Biochemist: The target is a ferric uptake regulator family protein from Parapedobacter.

Target sequence: MINQDQEIGQHQRDAVADICTMIRARGLQINQPRKAVIRALVGQKQAVTAEALWINIRLTYRISISAVYNNLNLLVKEGVAEKMVNEGTKSTYRIKPDFTIHGPQSS

Starting minibinder: DLKALFTGDEYRRYKRAYRAYRRFLRHRRRYGPSPAVDARYYAEFSRELGVDDRDDIDDFLRFLERVFQ

Structure prediction before any mutation:
């Protein structure tokens, strides 16, 4: 009975670990701000603005808005996240489906 | 209250950036766009926000409009 309910966020924790492993394998460091951004973004059910993510992270960890933007942009550059830009609206970010609970299919 | 999430230093810097953004918009409305004026304002925005990408600056300034209006 401890299965699905007690593992709240287990698939998310696994995704965070896989992303961190991949980023380290590319020679990049995983510092506390970067892991916080990865963890927060993995936890989102839908694409979010950088500001919404920043607000979410700051509930438990003080992070600058510049650190949030820098790490989101890094995740996009590394192919972990995508930035969705629509005309006339703010950019939103999400973890690519390859890294979600349904599992990465490639790369 | 979104302002409650700011440190004192952040509040001061973001408020300054927001006020500068208001001046920038008024100037542009009255005199039209000017690359030299734009460059000076975006340098100030970047300095106060700690963000270099213009699209990111624009996004955060729109957020600050919601916070300070």
């Amino acid at each position: 009975m401890i299965n699905q309910d007690q593992e709240i966020g287990q698939h998310q924790r696994d995704a965070v670990a896989d992303i961190c492993t991949m980023i380290r394998a590319r020679g990049l460091q995983i510092n506390q701000p970067r892991k916080a951004v990865i963890r927060a973004l993995v936890g989102q059910k839908q694409a979010v603005t950088a500001e919404a993510l920043w607000i979410n992270i700051r509930l438990t960890y003080r992070i600058s808005i510049s650190a949030v933007y820098n790490n989101l942009n890094l995740l996009v550059k590394e192919g972990v996240a995508e930035k969705m830009v629509n005309e006339g609206t703010k950019s939103t970010y999400r973890i690519k489906p390859d890294f979600t609970i349904h599992g990465p299919q490639s790369s | 209250d979104l302002k409650a999430l700011f440190t004192g230093d952040e509040y001061r810097r973001y408020k300054r950036a927001y006020r500068a953004y208001r001046r920038f918009l008024r100037h542009r409305r009255r005199y039209g766009p000017s690359p030299a004026v734009d460059a000076r304002y975006y340098a100030e925005f970047s300095r106060e926000l700690g963000v270099d990408d213009r699209d990111d600056i624009d996004d955060f300034l729109r957020f600050l409009e919601r916070v300070f209006q």

Structural biologist: Every structure and binding outcome here is a computed prediction, not a laboratory measurement.

Biochemist: The first mutant has T7A, E10P, L49Q and F60H. Binder Phe60, in helix 3, rests against target Ile65 and Tyr69; the others make little or no contact. Would these changes help or hurt?

Structural biologist: Hurt badly, by prediction, with no reliable bound structure. Histidine may be too polar for that patch, though proline could also disturb helix 1. Only improvements carry forward, so the starting design remains the baseline.

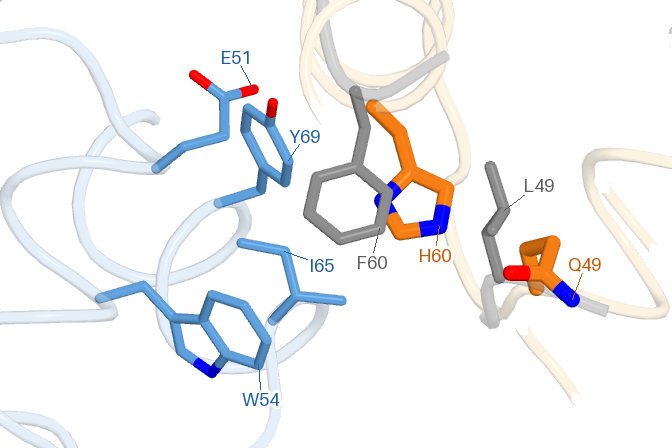
F60H and L49Q on the baseline pose near target Ile65 and Tyr69, with old side chains gray, new ones orange and target residues blue. In every panel, a dashed line is a polar contact in that particular model; only those that persist from model to model count as bonds in the text.

Biochemist: Binder Leu5 has a backbone hydrogen bond to target Arg58. Could L5R, with E10S, L49F and G50P at the interface's edge, cost some grip?

Structural biologist: Yes, the predicted grip loosens greatly, and no convincing complex forms. Arginine beside target Arg58 may be repelled, but its effect isn't isolated.

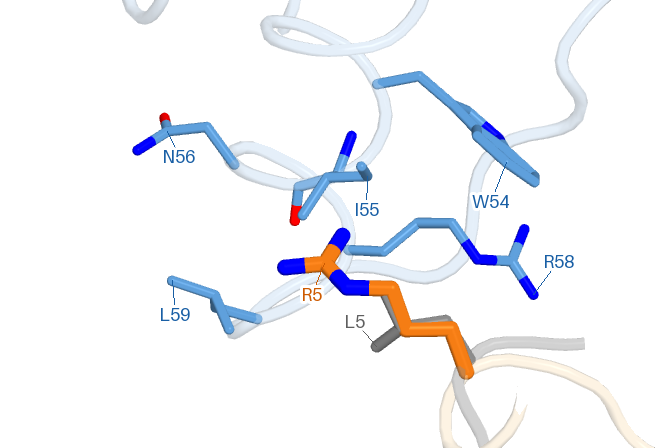
L5R on the baseline pose near target Ile55 and Arg58.

Biochemist: What would you anticipate from K15M, A39R, V51I and R54P? Only the binder's loop residue Val51 makes steady contact, with target Ser66 and Tyr69.

Structural biologist: A predicted improvement, making this the baseline. Binder Ile51 meets target Ile65 and Tyr69, and binder Gly50 gains a backbone hydrogen bond to target Ser66. The larger isoleucine may fit better, although the other changes could help by shaping the binder.

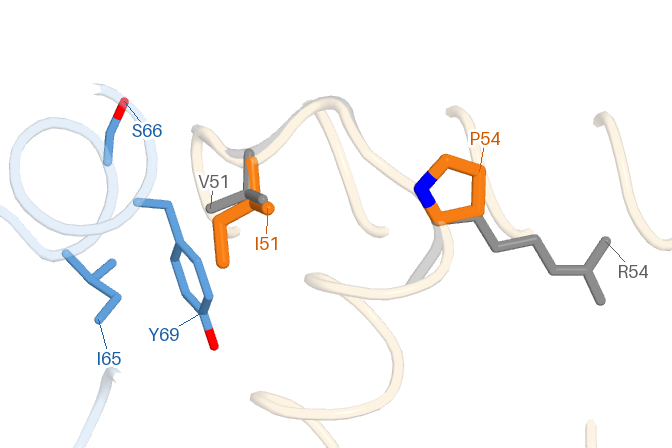
V51I and R54P with target Ile65, Ser66 and Tyr69.

Biochemist: In the binder's opening loop, Leu2 grazes target Ile55 and Phe6 lies against target Trp54. Is binding worse after L2Y, F6L and the noncontacting P33A and V67I?

Structural biologist: Yes, it is predicted to bind worse. Binder Tyr2 settles against target Ile55, and binder Leu6 still reaches the tryptophan. Leucine may match that flat ring less well than phenylalanine does.

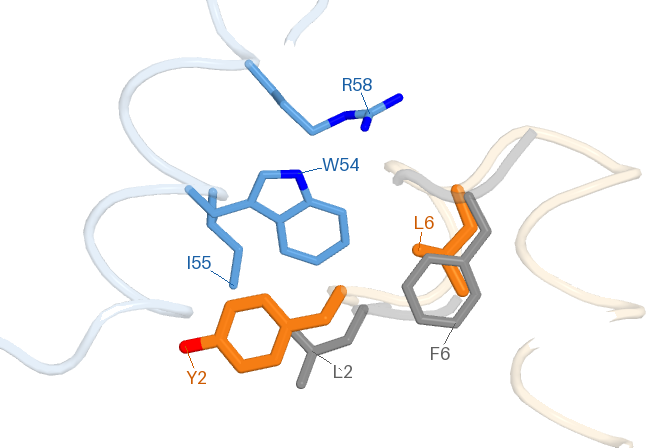
F6L and L2Y with target Trp54, Ile55 and Arg58.

Biochemist: Would L5Y, E10P, L49I and R62M help or hurt? Binder Leu5 now touches target Ile55, binder Glu10 forms a salt bridge with target Arg58, and binder Arg62 lies along target Lys90.

Structural biologist: Hurt severely; the prediction finds no dependable binding mode. Losing the salt bridge and crowding the loop with tyrosine are both plausible causes.

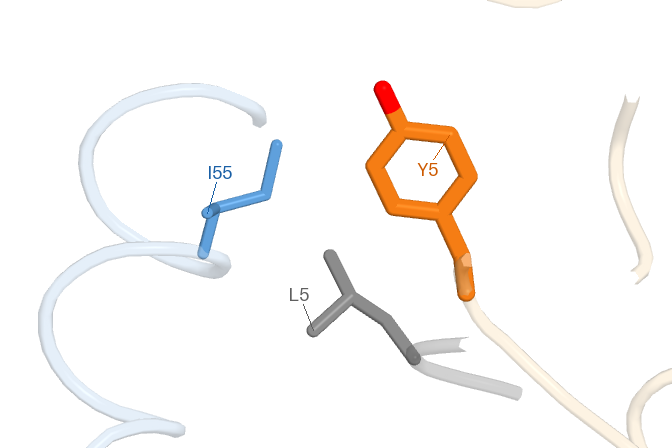
L5Y on the baseline pose near target Ile55.

Biochemist: Binder Asp56 touches target Tyr69, hydrogen-bonds to target Asn73 and pairs with target Lys83. Could D56N, alongside F6E, E10R and R62Q, weaken the grip?

Structural biologist: Yes, the modelled grip loosens sharply, leaving placement uncertain. Two salt bridges lose their acids, and a charge replaces the ring beside target Trp54; any of these could matter.

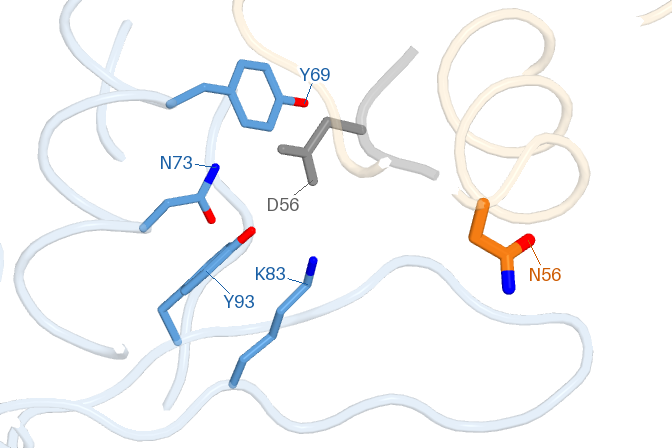
D56N on the baseline pose near target Tyr69, Asn73 and Lys83.

Biochemist: What do you expect from D1N, G50D, D55S and R66E? Binder Asp1 and Asp55 lack steady contacts, Gly50 has its backbone bond, and Arg66 sits near the similarly positive target Lys90.

Structural biologist: A large predicted improvement, and a new baseline. Binder Glu66 forms a salt bridge with target Lys90, and binder Ser55 hydrogen-bonds to target Lys83. Binder Asp56 and Phe60 gain backbone hydrogen bonds to target Tyr69, while binder Asp50 only brushes target Ser66. Turning repulsion into attraction probably helps, though the changes share the credit.

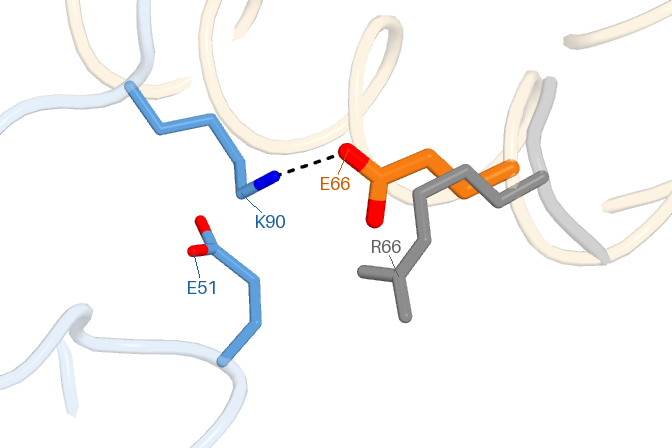
R66E with target Glu51 and Lys90.

Biochemist: Binder Asp59 hydrogen-bonds to target Ser91 but sits near the negative target Glu51, and binder Arg62 spans target Gly88, Thr89 and Lys90. Is binding worse after D53G, D59N, R62E and E66R?

Structural biologist: Yes, computed binding is worse. Binder Asn59 contacts target Lys90 but loses the serine bonds, Glu62 makes scant contact, and Ser55 loses its hydrogen bond. Restored repulsion at binder position 66 likely contributes.

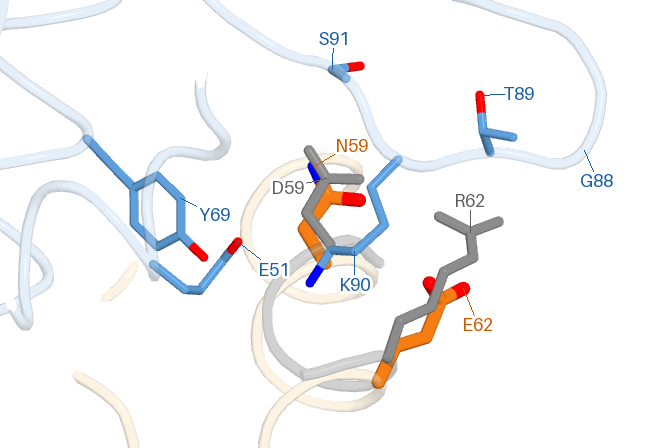
D59N and R62E with target Glu51, Lys90 and Ser91.

Biochemist: Would E10M, D56T, R62N and F63H help or hurt? All alter contacting residues, including binder Phe63, which nestles against target Glu51, Trp54 and Ile55.

Structural biologist: Hurt greatly, with no trustworthy complex predicted. Removing two paired acids while making that ring more polar probably weakens several contacts together.

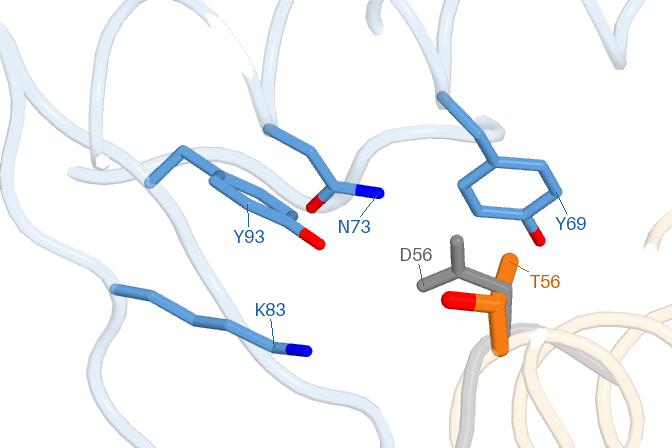
D56T on the baseline pose near target Tyr69, Asn73 and Lys83.

Biochemist: Could E10K, D50E, I51L and R62K cost some grip? Three are conservative, while the first replaces the partner of target Arg58.

Structural biologist: Yes, the expected grip is far looser, without a clear bound arrangement. Lysine would put like charges together, although the subtler changes may also matter.

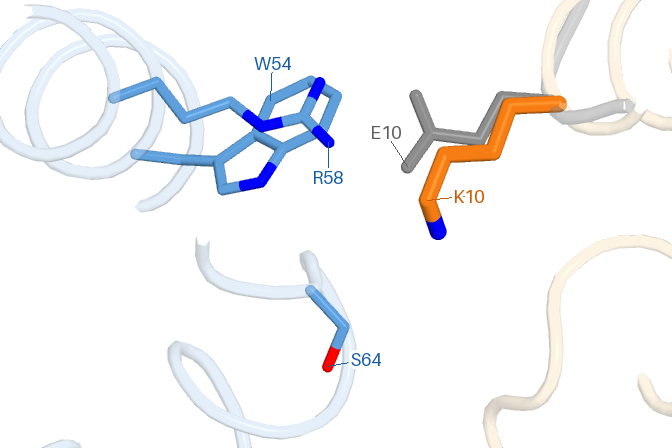
E10K on the baseline pose near target Trp54 and Arg58.

Biochemist: Binder Phe6 and Phe63 both touch target Trp54. What would you anticipate from F6Y, L49F, R62Q and F63I?

Structural biologist: A steep predicted decline, with no reliable structure to inspect. Isoleucine lacks a broad aromatic face, and glutamine may cover the target's Gly88 to Lys90 loop less well than arginine.

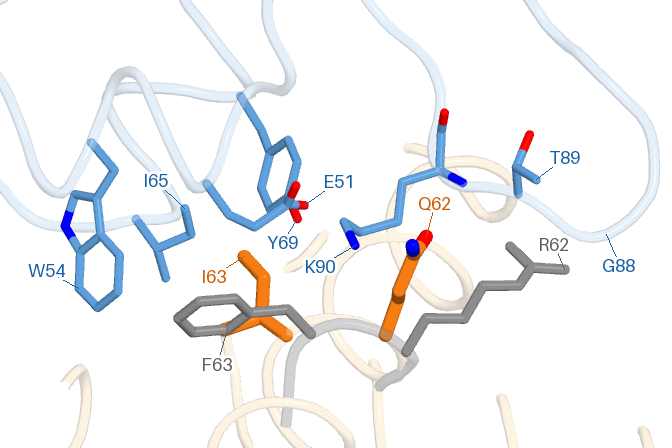
F63I and R62Q on the baseline pose near target Trp54 and Lys90.

Biochemist: Is binding worse after R40A, Y41F, E48Q and F60M? The three helix 2 residues lack steady contacts, whereas binder Phe60 touches target Glu51, Trp54, Ile65 and Tyr69.

Structural biologist: Yes, far worse in the model, and the binder shifts. Its Met60 keeps only target Ile65 and Tyr69, and its Ile51 leaves that tyrosine. The ring probably fills this site better than a flexible chain, though helix 2 could matter indirectly.

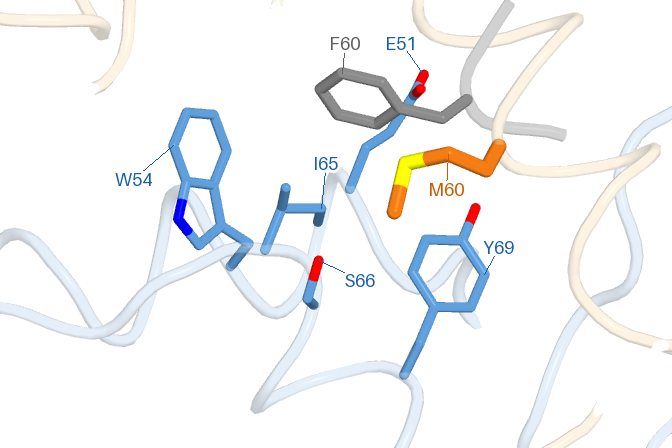
F60M with target Glu51, Trp54, Ile65 and Tyr69.

Biochemist: Would E10D, S55A, D59S and E66W help or hurt? The old residues bond to target Arg58, Lys83, Ser91 and Lys90, respectively.

Structural biologist: Hurt predicted binding greatly. Binder Asp10 keeps its salt bridge, and binder Ser59 finds hydrogen bonds to target Glu51 and Lys90, but binder Ala55 and Trp66 make no lasting contact. The new bonds apparently cannot replace those lost.

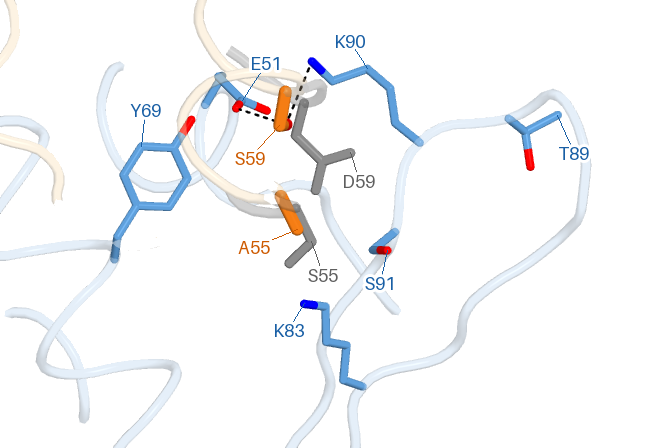
D59S and S55A with target Glu51, Lys83, Lys90 and Ser91.

Biochemist: Could E10L, I51A, D56E and D59P loosen the grip? These replace the binder's acids facing target Arg58, Lys83 and Ser91, plus its isoleucine against target Ile65 and Tyr69.

Structural biologist: Yes, drastically, and the prediction settles on no credible complex. Proline may distort helix 3, alanine covers less surface, and glutamate may overreach aspartate's partners.

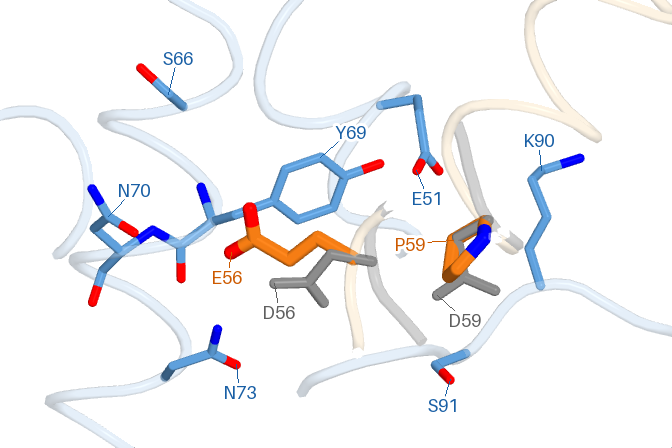
D56E and D59P on the baseline pose near target Tyr69, Asn73 and Ser91.

Biochemist: What about L5A, F60W, R62H and F63W? Both binder phenylalanines touch target Trp54, and binder Leu5 and Phe63 touch target Ile55.

Structural biologist: A large predicted decline. Binder Trp60 keeps the same neighbours, but Ala5 and Trp63 miss target Ile55, and binder His62 hardly reaches target Lys90. Those losses may outweigh binder Trp63's new contact with that lysine and Ala5's added backbone bond.

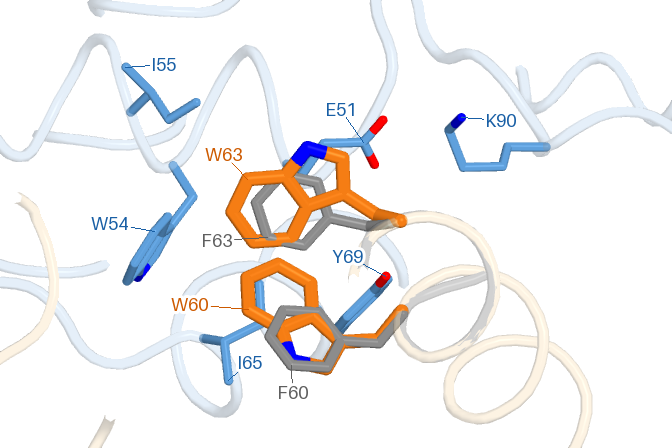
F60W and F63W with target Trp54, Ile55, Tyr69 and Lys90.

Biochemist: Is binding worse after E10M, D50Q, D53E and R62H? The binder's aspartates barely engage, while its Glu10 pairs with target Arg58 and its Arg62 covers the target loop.

Structural biologist: Yes, modelled binding is much worse. Binder Met10 rests against target Trp54 and Arg58, while binder His62 only skims the loop and Ser55 loses its hydrogen bond. Nonpolar contact seemingly fails to offset the lost salt bridge and loop coverage.

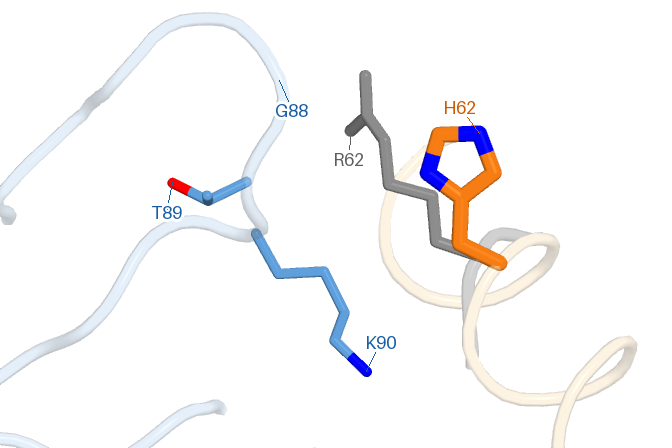
R62H with target Gly88, Thr89 and Lys90.

Biochemist: Would L5Y, E10L, Y14K and D56S help or hurt? The old residues' partners include target Ile55, Arg58, Trp54 and Lys83, respectively.

Structural biologist: Hurt heavily, with no well-defined complex predicted. Losing two salt bridges and an aromatic contact is a plausible explanation.

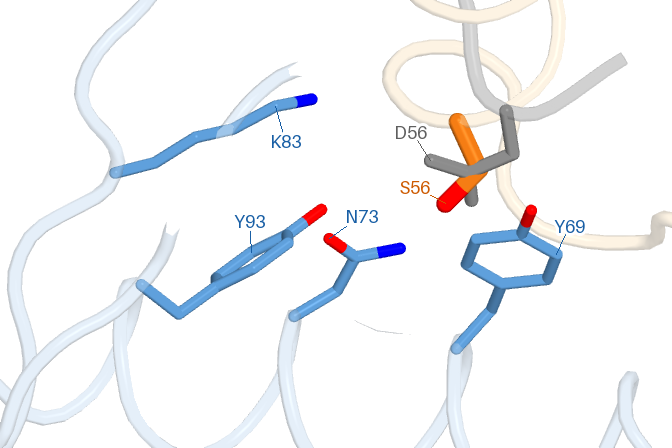
D56S on the baseline pose near target Tyr69, Asn73 and Lys83.

Biochemist: Which design comes out best?

Structural biologist: The one carrying K15M, A39R, V51I and R54P, plus D1N, G50D, D55S and R66E. It is predicted to bind far better than the start.

Its sequence: NLKALFTGDEYRRYMRAYRAYRRFLRHRRRYGPSPAVDRRYYAEFSRELDIDDPSDIDDFLRFLEEVFQ

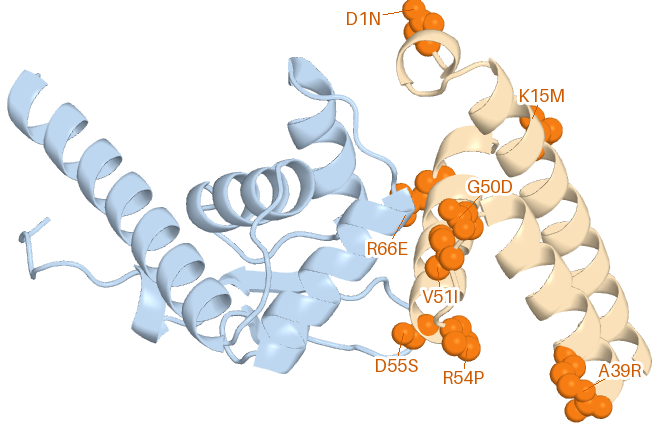
The final complex, with the target pale blue, the binder pale orange and side chains that differ from the start as orange spheres.

Biochemist: So what does this target want from a binder?

Structural biologist: The predictions favor a hydrophobic centre: binder Phe6, Tyr14, Phe60 and Phe63 around target Trp54, binder Leu5 against target Ile55, and binder Ile51 and Phe60 against target Ile65 and Tyr69.

Around it, they favor acids facing positive charges, with binder Glu10, Asp56 and Glu66 meeting target Arg58, Lys83 and Lys90, respectively. Binder Ser55 and Asp59 add hydrogen bonds, and the binder's long Arg62 covers the target loop.

They disfavor positive charges facing target Arg58 or Lys90, removing the paired acids, shortening binder Arg62, and replacing the phenylalanines, even with larger rings. Because changes always come in groups, each single-position preference remains an inference.